# An antibody against a nuclear transport factor 2 family protein

A glutamate on a surface loop stood out at this site, where it formed the only salt bridge to the starting antibody. It belonged to the target, a nuclear transport factor 2 family protein from Actinomycetota. All structures and effects described here came from computation, not from experiment.

Target sequence: MPLDLPYPDDDDRSARAASLRSRDAVQAGDKERWLSLFTEDAVVADPVGPSVFDEVGDGHRGPDAIAAFWDAAIAPNSVHMDIYRSHAGANQVANVATVTTTLGDGSQAEIDIVAVYTIDETSGLIESMRAYWEMSAMRFRPAPTD

Starting antibody Fv: VH: QVQLQESGPGLVKPSETLSLTCTVSGFNLEHGLLHWVRQAPGKGLEWLGVILVPVYESYNTPFTSRLTISVDTSKNQFSLKLSSVTAADTAVYYCARELMSAIDHWGQGTLVTVSS VL: EIVLTQSPDFQSVTPKEKVTITCRASQSVKNILHWYQQKPDQSPKLLIKHASSLESGIPSRFSGSGSGTDFTLTINSLEAEDAATYYCQQSFASPWTFGQGTKLEIK

Residues are numbered sequentially along each chain, without an antibody numbering scheme. Each round compared one substitution with the parent, the best design up to that point.

## Heavy CDR2 and light CDR1 at the target's helices

Round 1 tried heavy Leu52→Val, at a leucine that rested against target Met135. The modelled interface deteriorated sharply, and the variant could not be placed reliably. Valine is one carbon shorter and may have failed to reach the methionine.

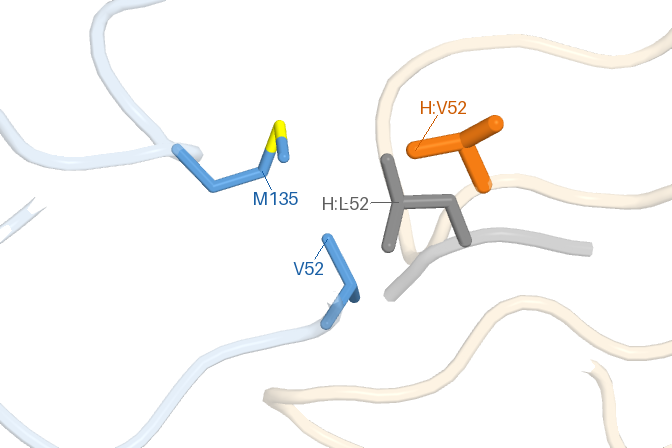
Heavy Leu52→Val, with the old side chain in gray, the new one in orange, and target Val52 and Met135 in blue. In every panel, a dashed line is a polar contact in that particular model; the discussion ignores those that don't recur across predictions.

In round 2, light Lys30→Tyr replaced a lysine that hydrogen-bonded to the backbone of target Ala75. A large deterioration followed, leaving no trustworthy model of the complex. A rigid ring probably fitted poorly where a flexible chain had reached the helix.

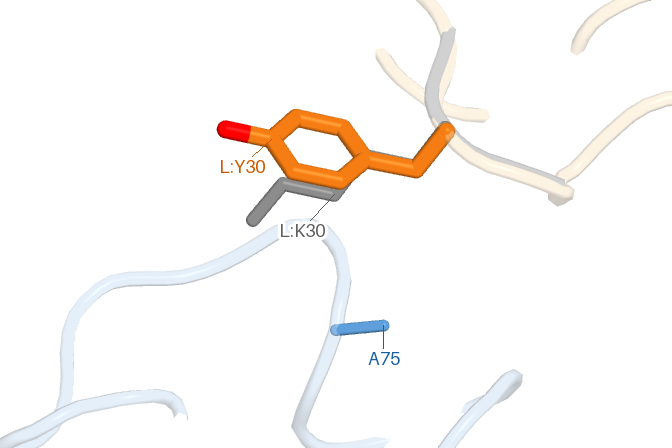
Light Lys30→Tyr, overlaid on the parent's pose near target Ala75.

Light Asn31→Met, in round 3, changed a residue that both packed against target Asp71 and hydrogen-bonded to it. The modelled interface deteriorated. Methionine only grazed the aspartate, apparently giving up the bond for little packing in return.

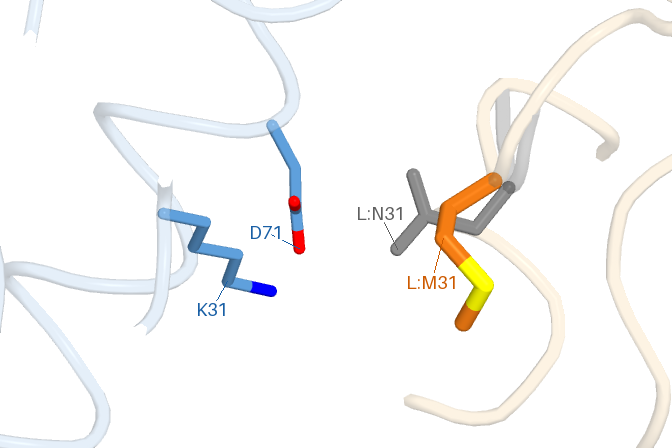
Light Asn31→Met beside target Lys31 and Asp71.

Round 4 tested the same contact with light Asn31→Ile. The modelled interface improved, and this variant became the parent. Isoleucine lacked the hydrogen bond but stayed against target Asp71. Nearby, heavy Ser101 gained a hydrogen bond to the backbone of target Ala72, light His50 met that alanine, and light Ile32 shifted from target Asp71 to Pro76. A compact, branched side chain seemed to seat the loops better than the long methionine had.

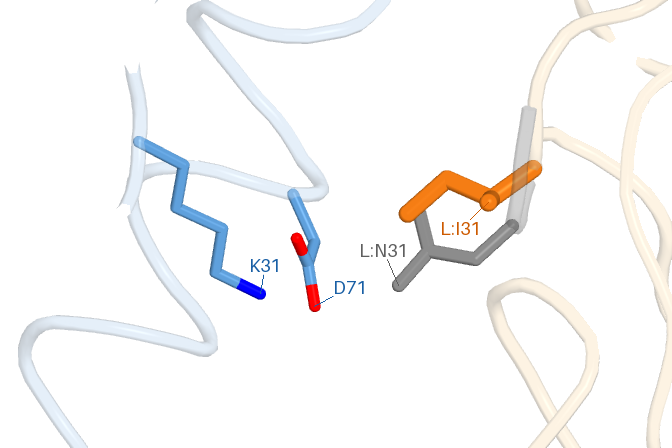
Light Asn31→Ile beside target Lys31 and Asp71.

## Around target Ala72 and Pro76

Heavy Ser101 now touched target Ala72 and bonded to its backbone. With heavy Ser101→Asn in round 5, the modelled interface was essentially unchanged, so serine stayed. Asparagine made both contacts, suggesting that either small polar residue could serve, although heavy Met100 lost touch with target His60.

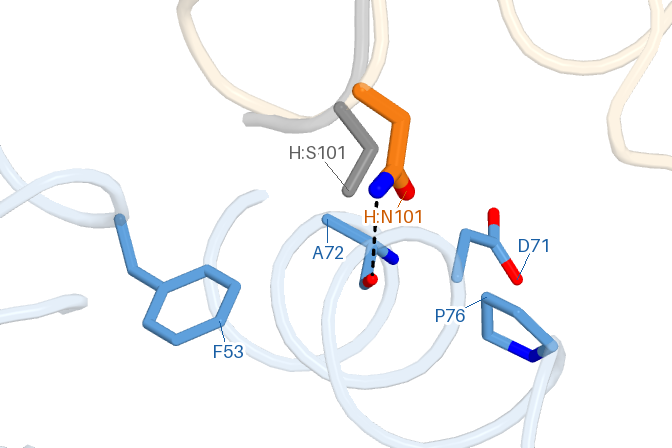
Heavy Ser101→Asn among target Phe53, Asp71, Ala72 and Pro76.

Round 6 brought light Ile32→Leu, where isoleucine lay against target Ala75 and Pro76. The modelled interface deteriorated. Leucine kept only the proline contact, while light His50 came away from target Asp71 and Ala72, and heavy Val55 from target Ser136. The same bulk, branched farther out, may have nudged the antibody out of position.

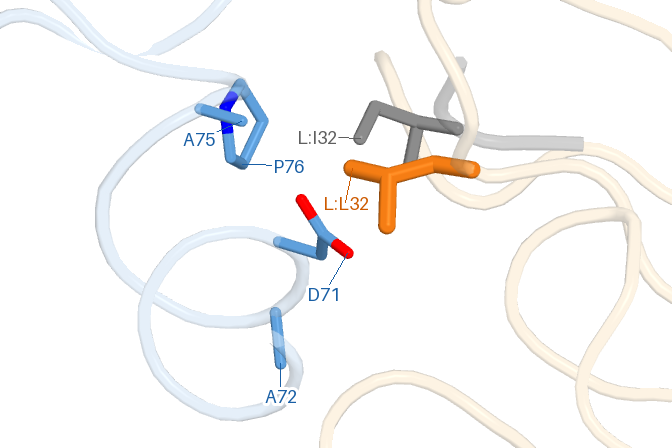
Light Ile32→Leu with target Asp71, Ala72, Ala75 and Pro76.

Round 7 applied light Lys30→Tyr to the current parent, whose lysine still bonded to the backbone of target Ala75. Again the modelled interface deteriorated severely, with no dependable placement. Isoleucine next door had evidently not made the ring easier to accommodate.

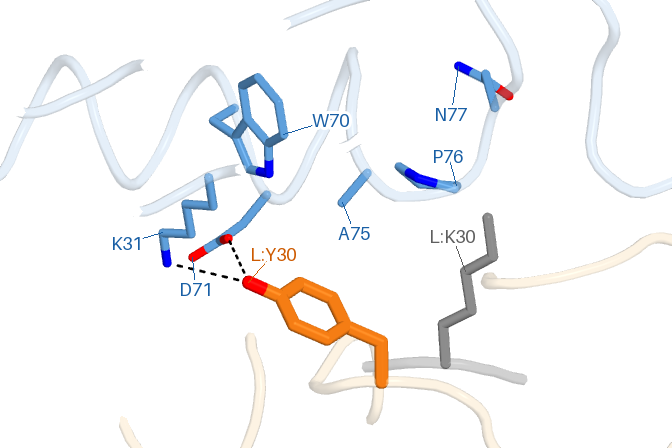
Light Lys30→Tyr near target Trp70, Asp71, Ala75, Pro76 and Asn77.

## Heavy CDR2 and the two CDR3 loops

In round 8, heavy Tyr56→Phe removed the hydroxyl from a ring that leaned on target Phe140, a strand residue. This improved the modelled interface and was carried forward. The ring contact persisted, heavy Pro54 reached target Ser136, and light Ala93 reached target Asp105. A wholly nonpolar ring plausibly suited its aromatic partner better, since burying an unpaired hydroxyl costs energy.

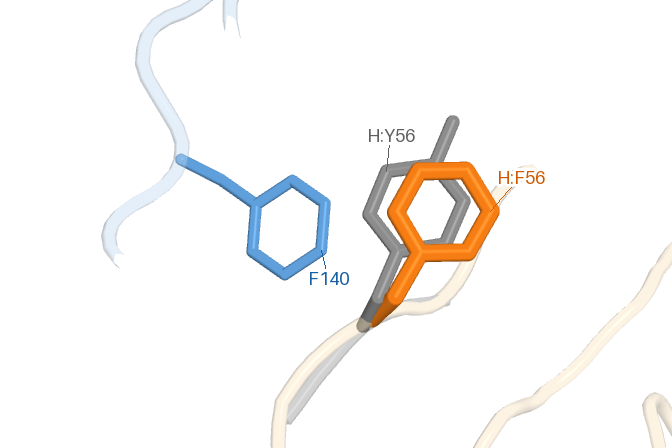
Heavy Tyr56→Phe next to target Phe140.

Round 9 revisited heavy Ser101→Asn, with the serine now simply resting on target Ala72. The modelled interface held about level, and the parent was kept. Asparagine added a hydrogen bond to that alanine's backbone, but heavy Leu99 lost its contact with target Val52, and heavy Met100 lost both its backbone bond to that valine and its contact with target His60. Gain and losses may have cancelled.

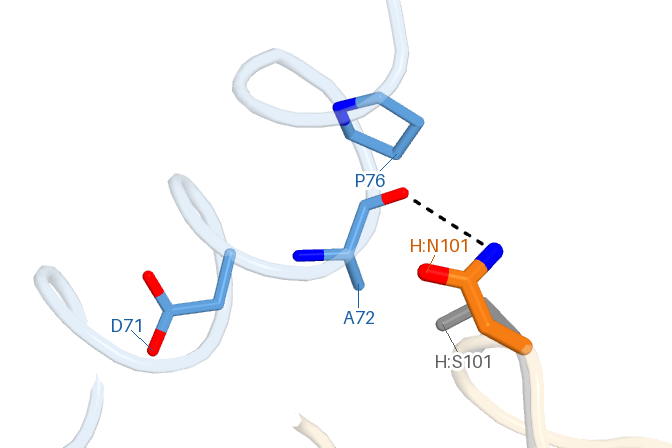
Heavy Ser101→Asn with target Asp71, Ala72 and Pro76.

Light Phe92 lay across two target loop residues, Pro76 and Gly104. Under light Phe92→Gly in round 10, the modelled interface deteriorated greatly, and no reliable arrangement emerged. Glycine offers no side chain for packing and probably loosened the loop as well.

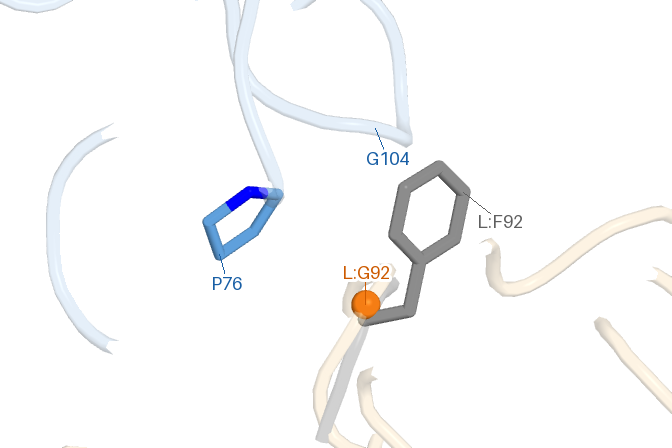
Light Phe92→Gly near target Pro76 and Gly104.

## The two CDR1 loops

Round 11 introduced light Ile31→Glu at the isoleucine touching target Asp71. The result was a steep deterioration. Glutamate formed a salt bridge with target Lys31 but also brought its negative charge close to the aspartate. Repulsion and lost packing likely outweighed the new ion pair.

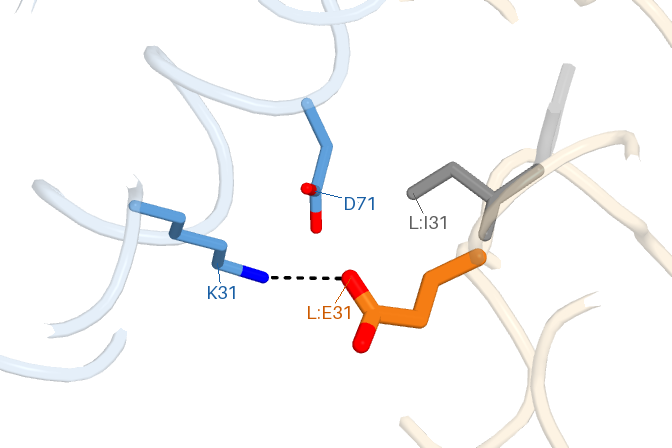
Light Ile31→Glu beside target Lys31 and Asp71.

Light Ile32→Ala, in round 12, shortened a side chain that contacted target Pro76. The modelled interface improved, and alanine joined the parent. It still touched the proline, and light Lys30 traded its bond to target Ala75 for packing on that same proline. New hydrogen bonds linked heavy His31 to the backbone of target Pro50, and the backbones of light Phe92 and target Gly104. Read alongside the leucine result, this suggested a tight spot where less bulk let neighboring loops settle.

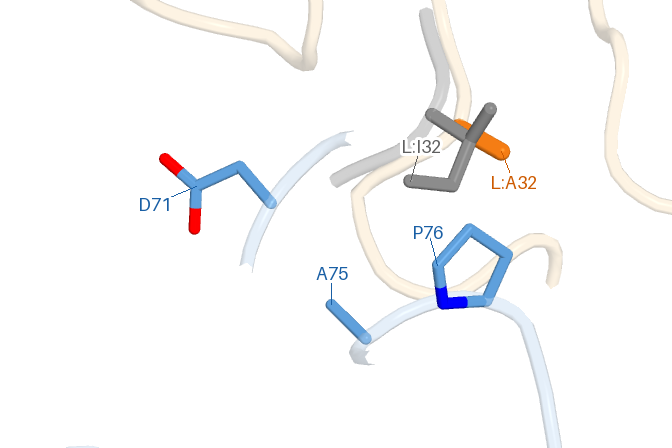
Light Ile32→Ala with target Asp71, Ala75 and Pro76.

Round 13 tried heavy Leu33→Glu, at a leucine packed against target Val52. The modelled interface deteriorated badly. Glutamate still touched the valine, but heavy His31 lost its bond to target Pro50 and its contact with target Ser51. Holding a charge against a nonpolar surface was probably costly.

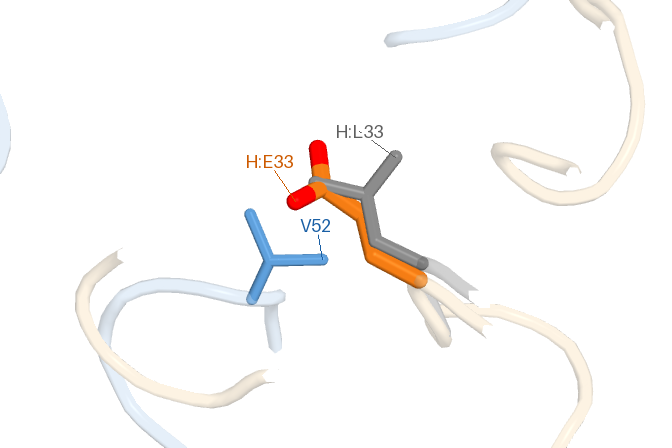
Heavy Leu33→Glu next to target Val52.

## The CDR3 loops and the target's loops

Light Ser91→Ala, in round 14, altered a residue with no consistent target contact. The modelled interface hardly changed, and serine remained. Alanine made no lasting contact either, which likely explained the indifference.

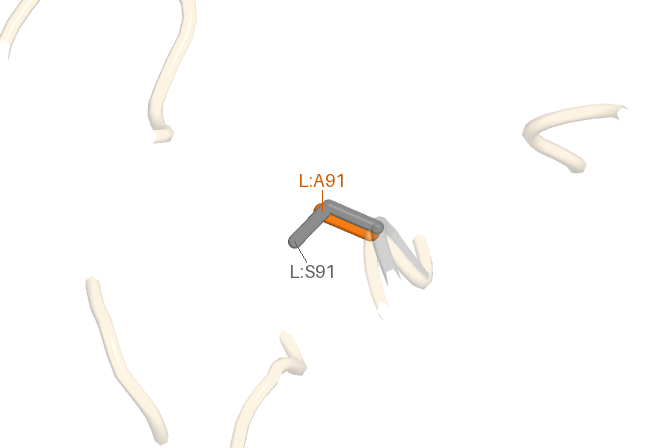
Light Ser91→Ala, with no target residue near enough to show.

Round 15 tested light Phe92→Thr. The phenylalanine packed against target Pro76 and Gly104 and shared a backbone hydrogen bond with the glycine. The substitution made the modelled interface deteriorate. Threonine kept that bond and added one to the proline's backbone, but lost the packing. As with glycine, the missing ring seemed to matter, and an extra hydrogen bond did not compensate.

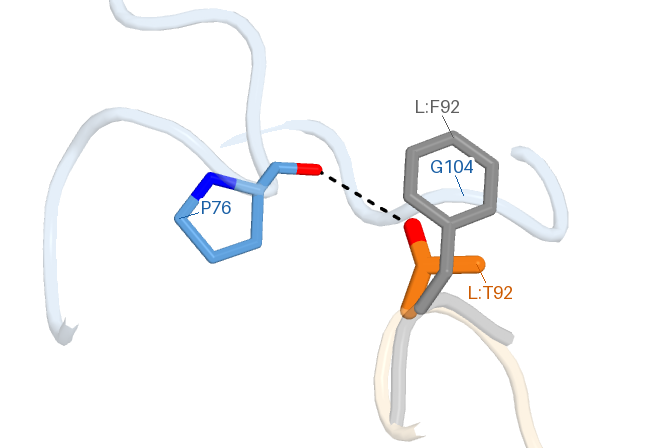
Light Phe92→Thr near target Pro76 and Gly104.

In round 16, heavy Leu99→Lys replaced a leucine lying against target Val52 and Glu55. The modelled interface deteriorated sharply. Despite its opposite charge, lysine only brushed the glutamate, and the hydrogen bonds from heavy His31 to target Pro50 and from heavy Met100 to target Val52 disappeared. Leucine's nonpolar packing may have been holding this target loop against the antibody.

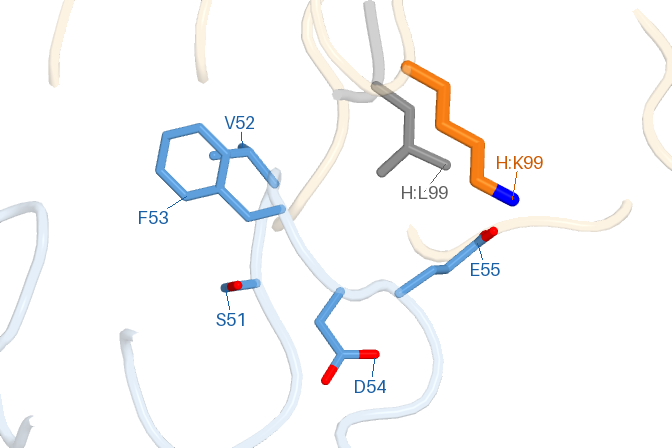
Heavy Leu99→Lys along target Ser51, Val52, Phe53, Asp54 and Glu55.

## The whole interface

The best design of the series came from round 12. It carried light Asn31→Ile/Ile32→Ala and heavy Tyr56→Phe, and its modelled interface was confidently predicted and greatly improved over the start.

Final antibody Fv: VH: QVQLQESGPGLVKPSETLSLTCTVSGFNLEHGLLHWVRQAPGKGLEWLGVILVPVFESYNTPFTSRLTISVDTSKNQFSLKLSSVTAADTAVYYCARELMSAIDHWGQGTLVTVSS VL: EIVLTQSPDFQSVTPKEKVTITCRASQSVKIALHWYQQKPDQSPKLLIKHASSLESGIPSRFSGSGSGTDFTLTINSLEAEDAATYYCQQSFASPWTFGQGTKLEIK

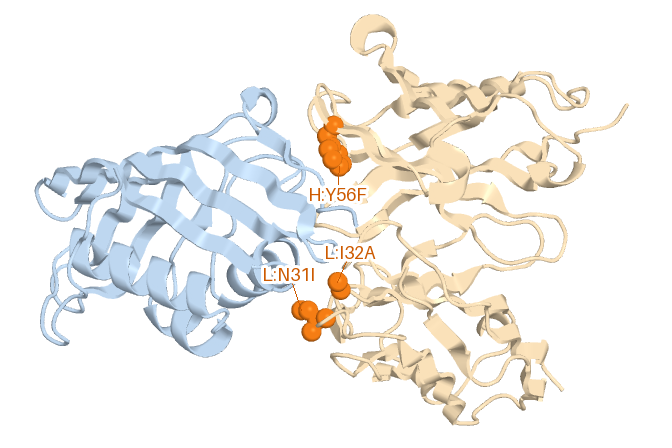
The final complex, with the target in pale blue, the antibody in pale orange, and side chains that differ from the start as orange spheres.

On the heavy chain, the predictions favored nonpolar side chains: Leu33 and Leu99 against target Val52, Leu52 against target Met135, and Phe56 against target Phe140. Position 101 accepted serine or asparagine beside target Ala72. Heavy Met100 contacted target Phe53, His60, Ala68 and Ala72, and heavy Arg97 paired with target Glu55, though neither heavy residue was varied.

On the light chain, they favored a branched, nonpolar Ile31 against target Asp71 and Ala75, a small Ala32 and a flexible Lys30 at target Pro76, and an aromatic Phe92 spanning target Pro76 and Gly104.

They disfavored shortening heavy Leu52, removing the ring of light Phe92, and placing tyrosine at light 30, methionine at light 31 or leucine at light 32. Above all, they argued against swapping a nonpolar contact for a charge, even where the target offered an opposite charge nearby.